Scientist: The binder covers a helical face of a flagellar FlaF family protein from Haematospirillum, where a nonpolar patch is bordered by charged side chains. It is an 84-residue minibinder with three helices.

The target sequence is MSARTLSETCEGEALALFLVSDAISLAEEKGDQALMDAAIEKNLDIWLTVKAHCITGSTIFPQHIRNNLMALADYVSRETALIMQGNGGNRSRSLAAINLQIAEGLLESVRNSEVSNDNALENSEKEMHGTLEDSAVH

The starting design is SSKAYLRLLKFFSLEEMEDALKRQPSRLLKLVDELVDVAMDDDDDDDEEKEEKIEEIIESIMKSARIFGHMYNAFQKVKKAMEQ

Predicted structure:
């Protein structure tokens, strides 16, 4: 797979994450649970697609980045279930923020791929992992 | 290849993409309004917490503007791919 085709794939994934982050934000602004449920389901569909590509994948990403994206997809699945059960609170805002951080990391990784630098996406994932681990540890 | 961009139409129509992009300037302006409110709050006696909050809002504005520019360009590529 050419570097140009992989770059276009990453840009497309970044745009998808951005668009669904916007859909979540819009549902939040309107206070509309039906819109929120639709946005969160679409967000899950996109993340499951990302996970499937990581599992099957000839991608430009090394295994540790793929592992982190798959772990994030699992996290998104669990948070989606809680939101749909009425335990939303700040969860939808966290999902929207994760999407934007990953989208930025994808775009930075594409820009830096000519020097084989995966640090931008990894740093975004580490920032979120650190937050998740901190909430689980006293 | 434009196949990656056309795959987005599985999830979003062009109208949905355009509407999402059109919402972003208004959201940036709301962040600027929040920044002004925090900066002008005379009842806040904790200057270090106030400075930290200001820095966080500025970073959010800059990140949002940067991402918006990239996503606008990506959307133009989706439209171009549909024309071919």
């Amino acid at each position: 797979m050419s570097a140009r085709t992989l770059s276009e794939t990453c840009e497309g994934e970044a745009l998808a994450l951005f668009l669904v982050s916007d859909a979540i934000s819009l549902a939040e602004e309107k206070g509309d649970q039906a819109l929120m449920d639709a946005a969160i389901e679409k967000n899950l569909d996109i993340w499951l697609t990302v996970k499937a590509h990581c599992i099957t994948g000839s991608t430009i990403f090394p295994q540790h980045i793929r592992n982190n994206l798959m772990a994030l997809a699992d996290y998104v699945s669990r948070e989606t279930a809680l939101i749909m059960q009425g335990n939303g609170g700040n969860r939808s805002r966290s999902l929207a923020a994760i999407n934007l951080q990953i989208a930025e990391g994808l775009l930075e990784s594409v820009r830096n791929s000519e020097v084989s630098n995966d640090n931008a996406l990894e740093n975004s994932e580490k920032e979120m992992h650190g937050t998740l681990e901190d909430s689980a540890v006293h | 290849s434009s196949k990656a961009y056309l795959r987005l139409l599985k999830f979003f129509s062009l109208e949905e993409m355009e509407d999402a992009l059109k919402r972003q300037p208004s959201r940036l302006l709301k962040l600027v309004d929040e920044l002004v409110d925090v900066a002008m709050d005379d009842d806040d006696d904790d200057d270090e917490e106030k400075e930290e909050k200001i820095e966080e809002i500025i970073e959010s504005i800059m990140k949002s503007a940067r991402i918006f520019g990239h996503m606008y360009n990506a959307f133009q590529k989706v439209k171009k791919a549909m024309e071919q």

How do they meet?

Colleague: All structures and outcomes here are computed, and none has been tested by experiment. The binder's first helix lies along target Glu8 to Ala16 and reaches Lys42 and Ile46. Its second covers target Phe18, Leu19 and Asp22, and its third spans Leu15, Phe18, Leu100, Glu104 and Leu107.

Scientist: With that as the baseline, what do M17Q, R27N and M71A do?

Colleague: The design ranks worse. Binder Met71 sits among target Ala14, Leu15, Phe18 and Leu107, whereas alanine reaches only Phe18, probably leaving a gap. Asn27 gives up arginine's salt bridges to target Asp22 and Glu29, while Gln17 still rests on Leu19. Any of these edits could contribute.

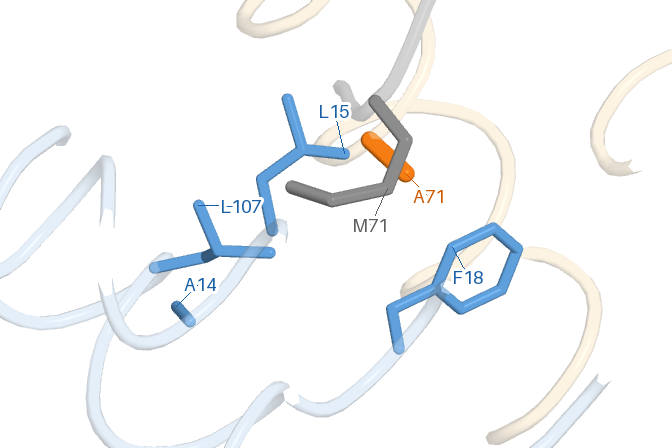
M71A beside target Ala14, Leu15, Phe18 and Leu107, with the old side chain gray, the new one orange and target residues blue. These views use one predicted model apiece and draw its polar contacts as dashes; only those that persist from model to model count as bonds in the text.

Scientist: And R27N with K63R and F68T?

Colleague: This is expected to be a stronger binder, and it becomes the baseline with all three edits. Binder Lys63 only grazes target Glu104, but arginine lies against Leu100 and Gln101 and pairs with Glu104 and Glu127. Its broad charged tip plausibly suits those acids, though no edit is isolated. Asn27 hydrogen-bonds to target Asp22, and Thr68 brushes Phe18. Binder Lys30 and Glu34 also gain salt bridges to target Glu29 and Arg93, respectively.

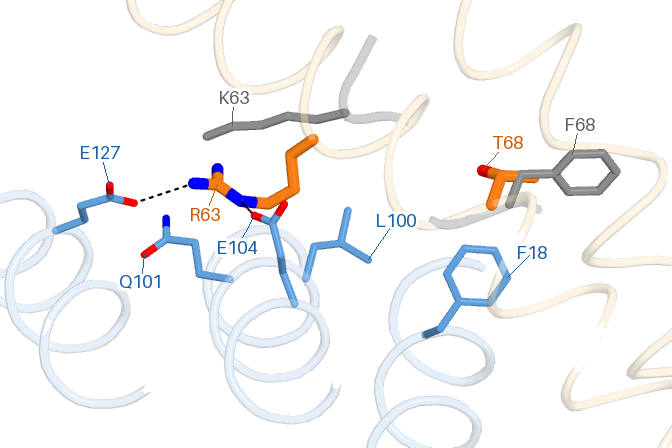
K63R and F68T with target Phe18, Leu100, Gln101, Glu104 and Glu127.

Scientist: What about A4E and R66I?

Colleague: They rank worse than the new baseline. Binder Glu4 adds contact with target Thr9 but puts an acid beside Glu8. Ile66 cannot replace arginine's salt bridge to target Glu104 and only skims Arg111. Both edits seem a poor match for acidic surroundings.

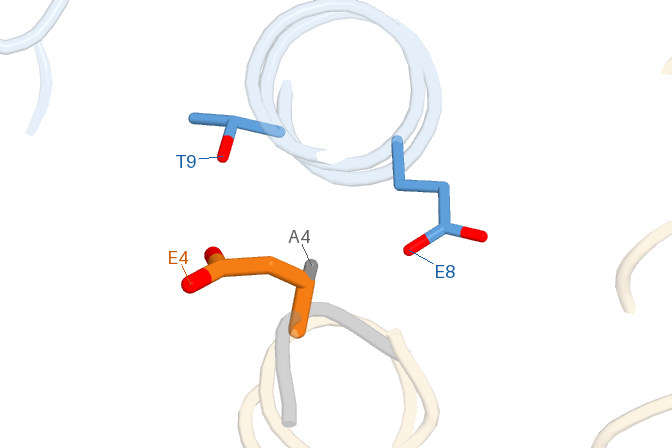
A4E with target Glu8 and Thr9.

Scientist: How do A20G, E34D and K77G fare?

Colleague: Predicted binding is much weaker. Gly20 loses most of alanine's contact with target Asp22, the shorter Asp34 no longer reaches Arg93, and Gly77 gives up lysine's salt bridge to Glu11. Glycine also tends to destabilize helices, which may add to the cost.

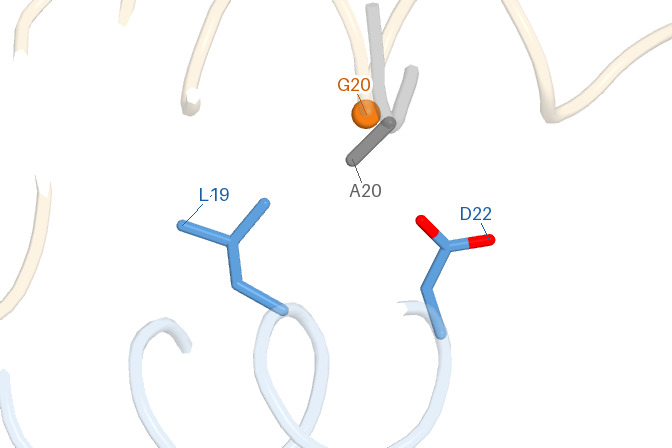
A20G with target Leu19 and Asp22.

Scientist: Suppose the edits are M71Y and K77I.

Colleague: That design ranks far worse. Binder Tyr71 lies on target Phe18 and Leu19, away from methionine's other partners, Ala14, Leu15 and Leu107. A rigid ring may fit there less easily than a flexible chain. Ile77 also loses the charge pairing with target Glu11.

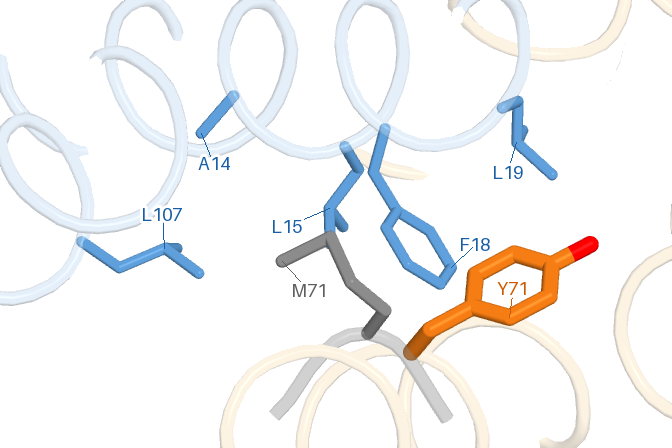
M71Y with target Ala14, Leu15, Phe18, Leu19 and Leu107.

Scientist: And M71Y alongside Q24Y and R63N?

Colleague: A much weaker binder is expected. Here Tyr71 keeps target Leu15, Phe18 and Leu107 and adds Ala103, so displacement from that patch cannot explain every tyrosine result. Tyr24 stays on target Phe18 but loses glutamine's hydrogen bond to Asp22. The short, neutral Asn63 hardly reaches Glu104. Those polar losses may matter more.

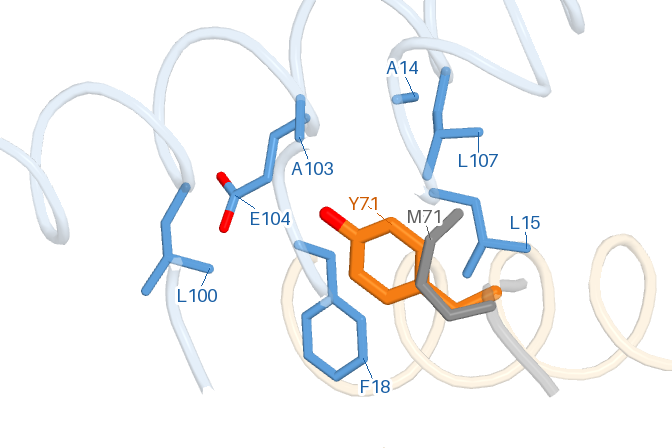
M71Y with target Ala14, Leu15, Phe18, Leu100, Ala103, Glu104 and Leu107.

Scientist: What happens with E34D, I67K and M71L?

Colleague: The ranking is far worse. Binder Ile67 lies against target Phe18, Leu100, Glu104 and Leu107. Lysine keeps only Phe18 of these and pairs with Asp22, probably a poor trade for covering leucines. Leu71 retains target Phe18 and picks up Leu19 but leaves methionine's other partners, and Asp34 again misses Arg93.

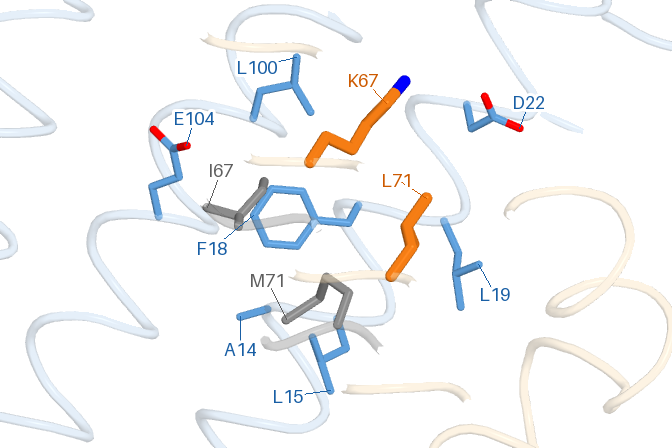
M71L and I67K with target Ala14, Leu15, Phe18, Leu19, Asp22, Leu100 and Glu104.

Scientist: How about R66E with F75L?

Colleague: It is predicted to bind much more weakly. Binder Glu66 finds a salt bridge to target Arg111, but it loses arginine's pairing with Glu104 and sits near both Glu104 and Glu108, where repulsion is likely. Leu75 loses phenylalanine's faint contact with target Leu15.

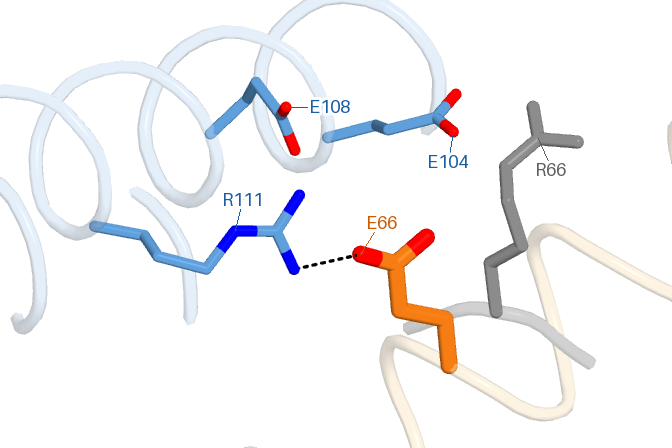
R66E with target Glu104, Glu108 and Arg111.

Scientist: What do L21K and Q24V give?

Colleague: A design that ranks far worse. No reliable bound arrangement emerges, so only the old contacts offer clues. Binder Leu21 and Gln24 both cover target Phe18, and Gln24 hydrogen-bonds to Asp22. Lysine would bring charge to that ring, and valine's side chain cannot make the hydrogen bond.

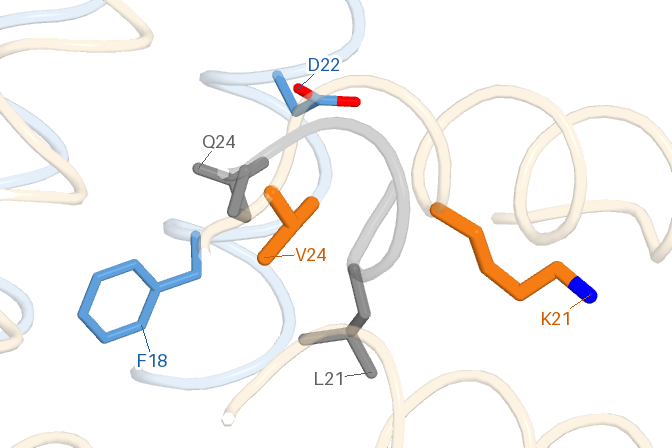
Q24V and L21K with target Phe18 and Asp22.

Scientist: And Y5R, R63H and V78M?

Colleague: Together they are expected to make a much weaker binder. Tyr5 rests on target Glu8 and Glu11 and hydrogen-bonds to Glu11, yet arginine finds no lasting contact despite its complementary charge. His63 touches target Gln101 and Glu104 without arginine's salt bridges. Met78, like valine, only grazes Leu15.

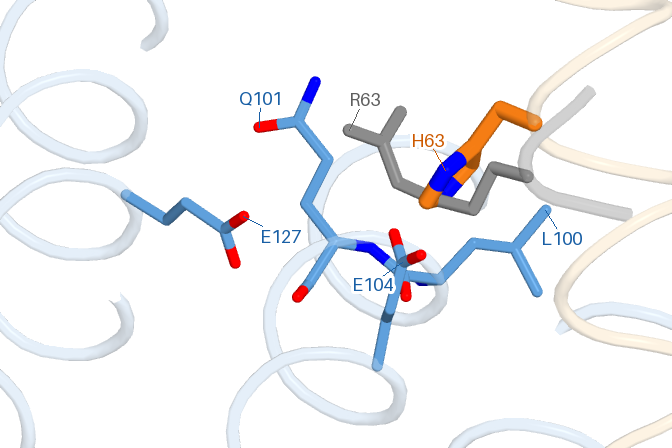
R63H with target Leu100, Gln101, Glu104 and Glu127.

Scientist: Where do F11L and A65K land?

Colleague: They rank far worse. Binder Leu11 keeps the backbone hydrogen bond to target Lys42 and the contact with Ile46, but loses the ring's packing against Lys42 and Asp45. Position 65 stays clear of the target either way. That points toward the lost ring, although Lys65 could disturb the binder itself.

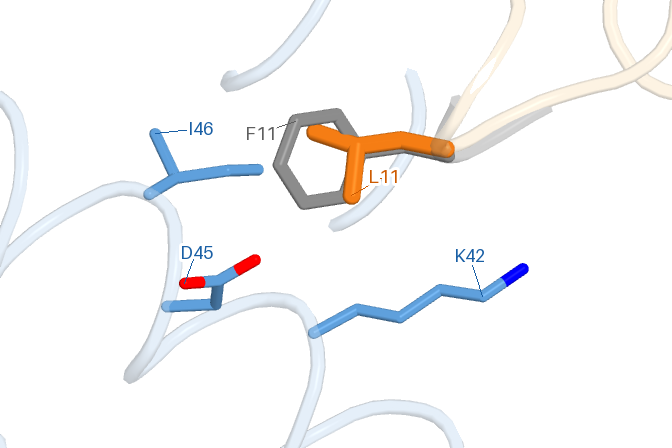
F11L with target Lys42, Asp45 and Ile46.

Scientist: What if R63W is paired with R66E?

Colleague: Expected binding is far weaker. Binder Trp63 lies against target Glu104 and hydrogen-bonds to it, but loses Leu100, Gln101 and Glu127. Glu66 pairs with target Arg111 instead of Glu104. Neither position now offers the acids a positive charge, and bulk seems no substitute.

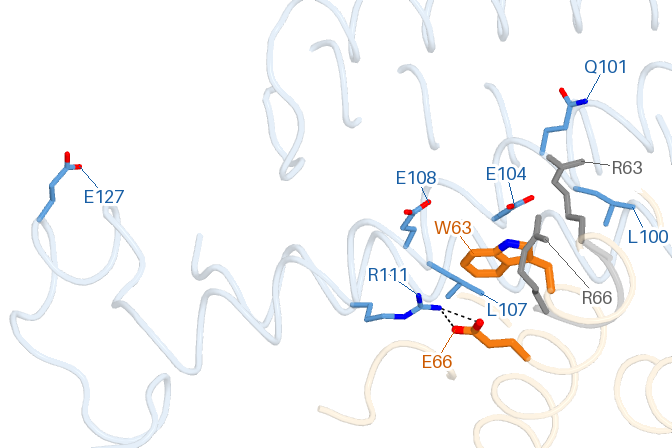
R63W and R66E with target Leu100, Gln101, Glu104, Leu107, Glu108, Arg111 and Glu127.

Scientist: How does the combination of Y5F, A74Y and K77Y do?

Colleague: It ranks far worse. Phe5 lacks the hydroxyl that bonds to target Glu11 and loses steady contact altogether. Tyr77 drops lysine's salt bridge to the same acid, while Tyr74 touches Glu11 and Leu15, as alanine does. Binder His70 gains a hydrogen bond to Glu11, apparently too little compensation.

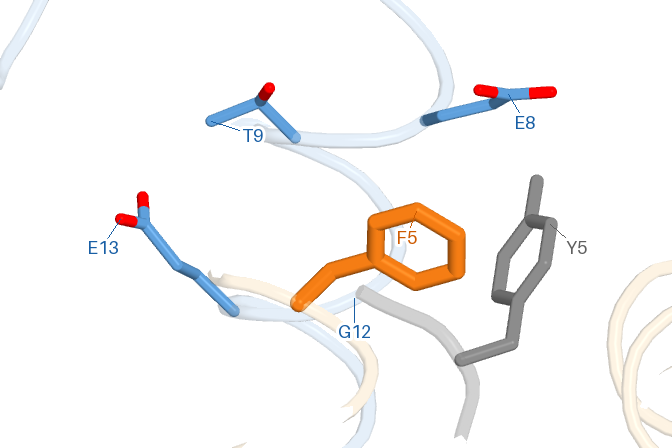
Y5F with target Glu8, Thr9, Gly12 and Glu13, with the old binder laid onto the new pose.

Scientist: And L21H with V78I?

Colleague: The prediction is a much weaker binder, with no dependable placement on the target. Binder Val78 has only marginal contact with target Leu15, so suspicion falls on replacing Leu21 beside Phe18. Both lysine and histidine there accompany an uncertain complex, suggesting a need for a nonpolar side chain, though neither edit comes alone.

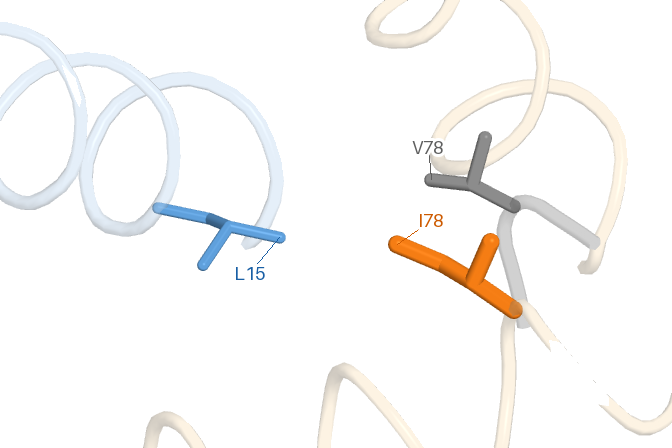
V78I with target Leu15.

Scientist: What comes of S2H, F12V and R63H?

Colleague: This design ranks far worse, and its bound position is unresolved. In the baseline, binder Phe12 spans target Leu19, Val20, Lys42 and Ile46, which valine is probably too small to do. The edits also remove Arg63, the partner of target Glu104 and Glu127, and Ser2, which just brushes Glu8.

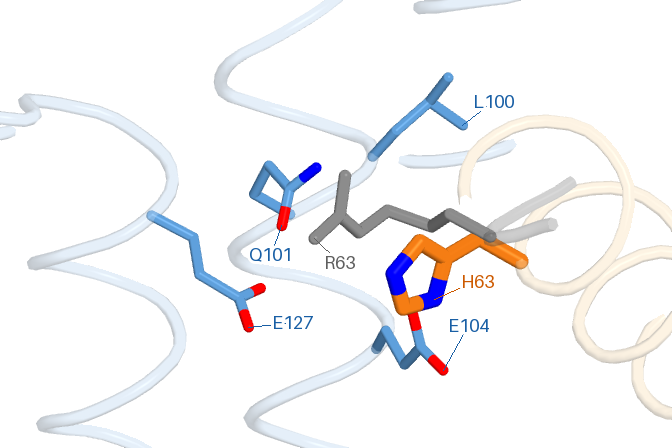
R63H with target Leu100, Gln101, Glu104 and Glu127.

Scientist: And S2H with A74I?

Colleague: That is expected to be a stronger binder, and both edits enter the baseline. His2 turns serine's glancing contact with target Glu8 into a hydrogen bond. Ile74 meets target Glu11 and Leu15, as alanine does, perhaps filling the space more fully. Binder Ala4 also gains target Thr9, while Lys77 loses packing on Glu11 but keeps its salt bridge. Either edit could account for the gain.

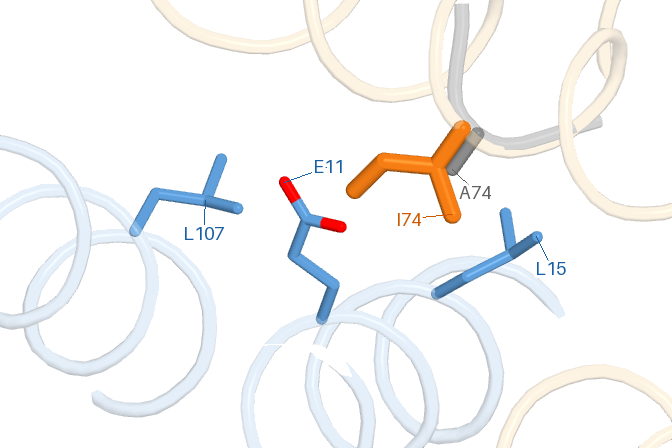
A74I with target Glu11, Leu15 and Leu107.

Scientist: From there, what do L8F, R63L and I74R do?

Colleague: They rank far worse. Binder Leu8 sits on target Gly12, Leu15 and Ala16. Phenylalanine keeps Gly12 but shifts toward Thr9, Glu13, Thr49 and His53, perhaps because it is too large. Leu63 preserves arginine's packing without its salt bridges, hinting that charge matters there. Arg74 adds a salt bridge to target Glu11, which does not rescue the design.

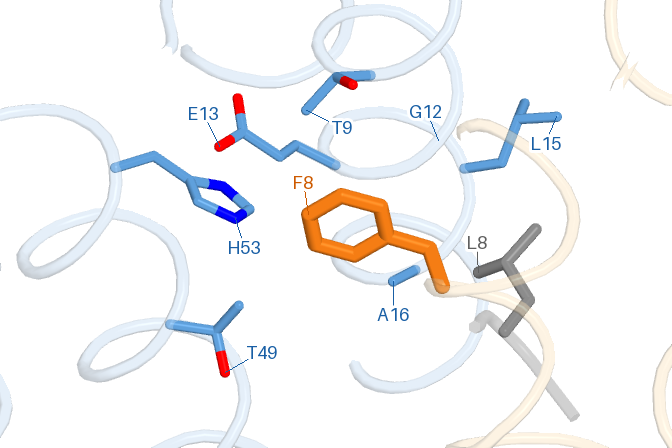
L8F with target Thr9, Gly12, Glu13, Leu15, Ala16, Thr49 and His53.

Scientist: What about A20G, R63N and R66E?

Colleague: A weaker binder is predicted. Gly20 loosens contact with target Asp22, Asn63 scarcely meets Glu104, and Glu66 only skims Arg111, so the salt bridges to Glu104 and Glu127 disappear. The contacts don't explain why the drop is smaller than in other designs containing these edits.

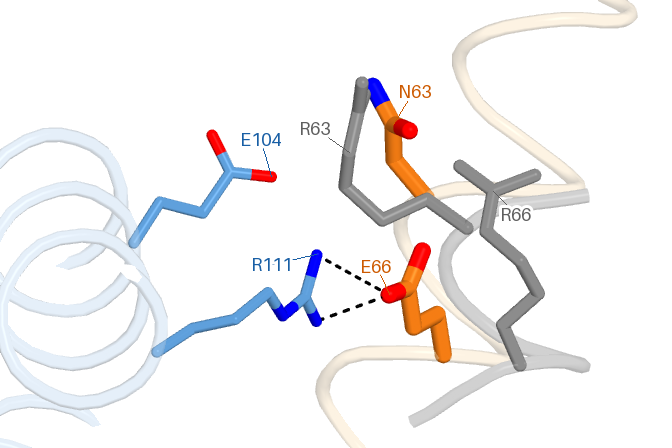
R63N and R66E with target Glu104 and Arg111, with the old binder laid onto the new pose.

Scientist: Which design is best overall?

Colleague: The one carrying S2H, R27N, K63R, F68T and A74I. It ranks better than the start, and its interface is predicted with confidence.

Its sequence is SHKAYLRLLKFFSLEEMEDALKRQPSNLLKLVDELVDVAMDDDDDDDEEKEEKIEEIIESIMRSARITGHMYNIFQKVKKAMEQ

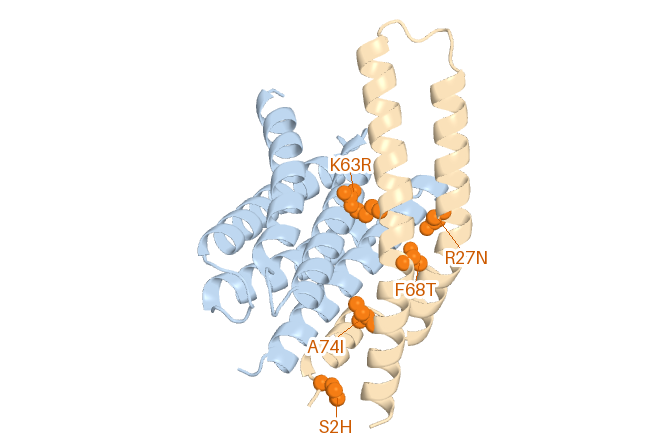
The whole final complex, with the target pale blue, the binder pale orange and side chains that differ from the start as orange spheres.

Scientist: So what does this target want from a binder?

Colleague: Since the edits come in groups, each position's role is an inference. The predictions favor close nonpolar cover of target Leu15, Phe18, Leu100 and Leu107, supplied by binder Leu8, Leu21, Ile67, Met71 and Ile74. They also favor rings at binder positions 11 and 12, against target Lys42 and Ile46.

Around that core, they favor partners for the target's acids: binder Arg63 and Arg66 for Glu104, with Arg63 also reaching Glu127, Tyr5 and Lys77 for Glu11, Gln24 and Asn27 for Asp22, and His2 for Glu8. Binder Glu34 has the length to reach target Arg93.

They disfavor polar or charged replacements at binder positions 21 and 67, smaller side chains at 11 and 12, a ring at 8, replacing Met71, glycine in the contacting helices, and removing positive charge near target Glu104. A new salt bridge is not expected to pay off when it costs the existing fit.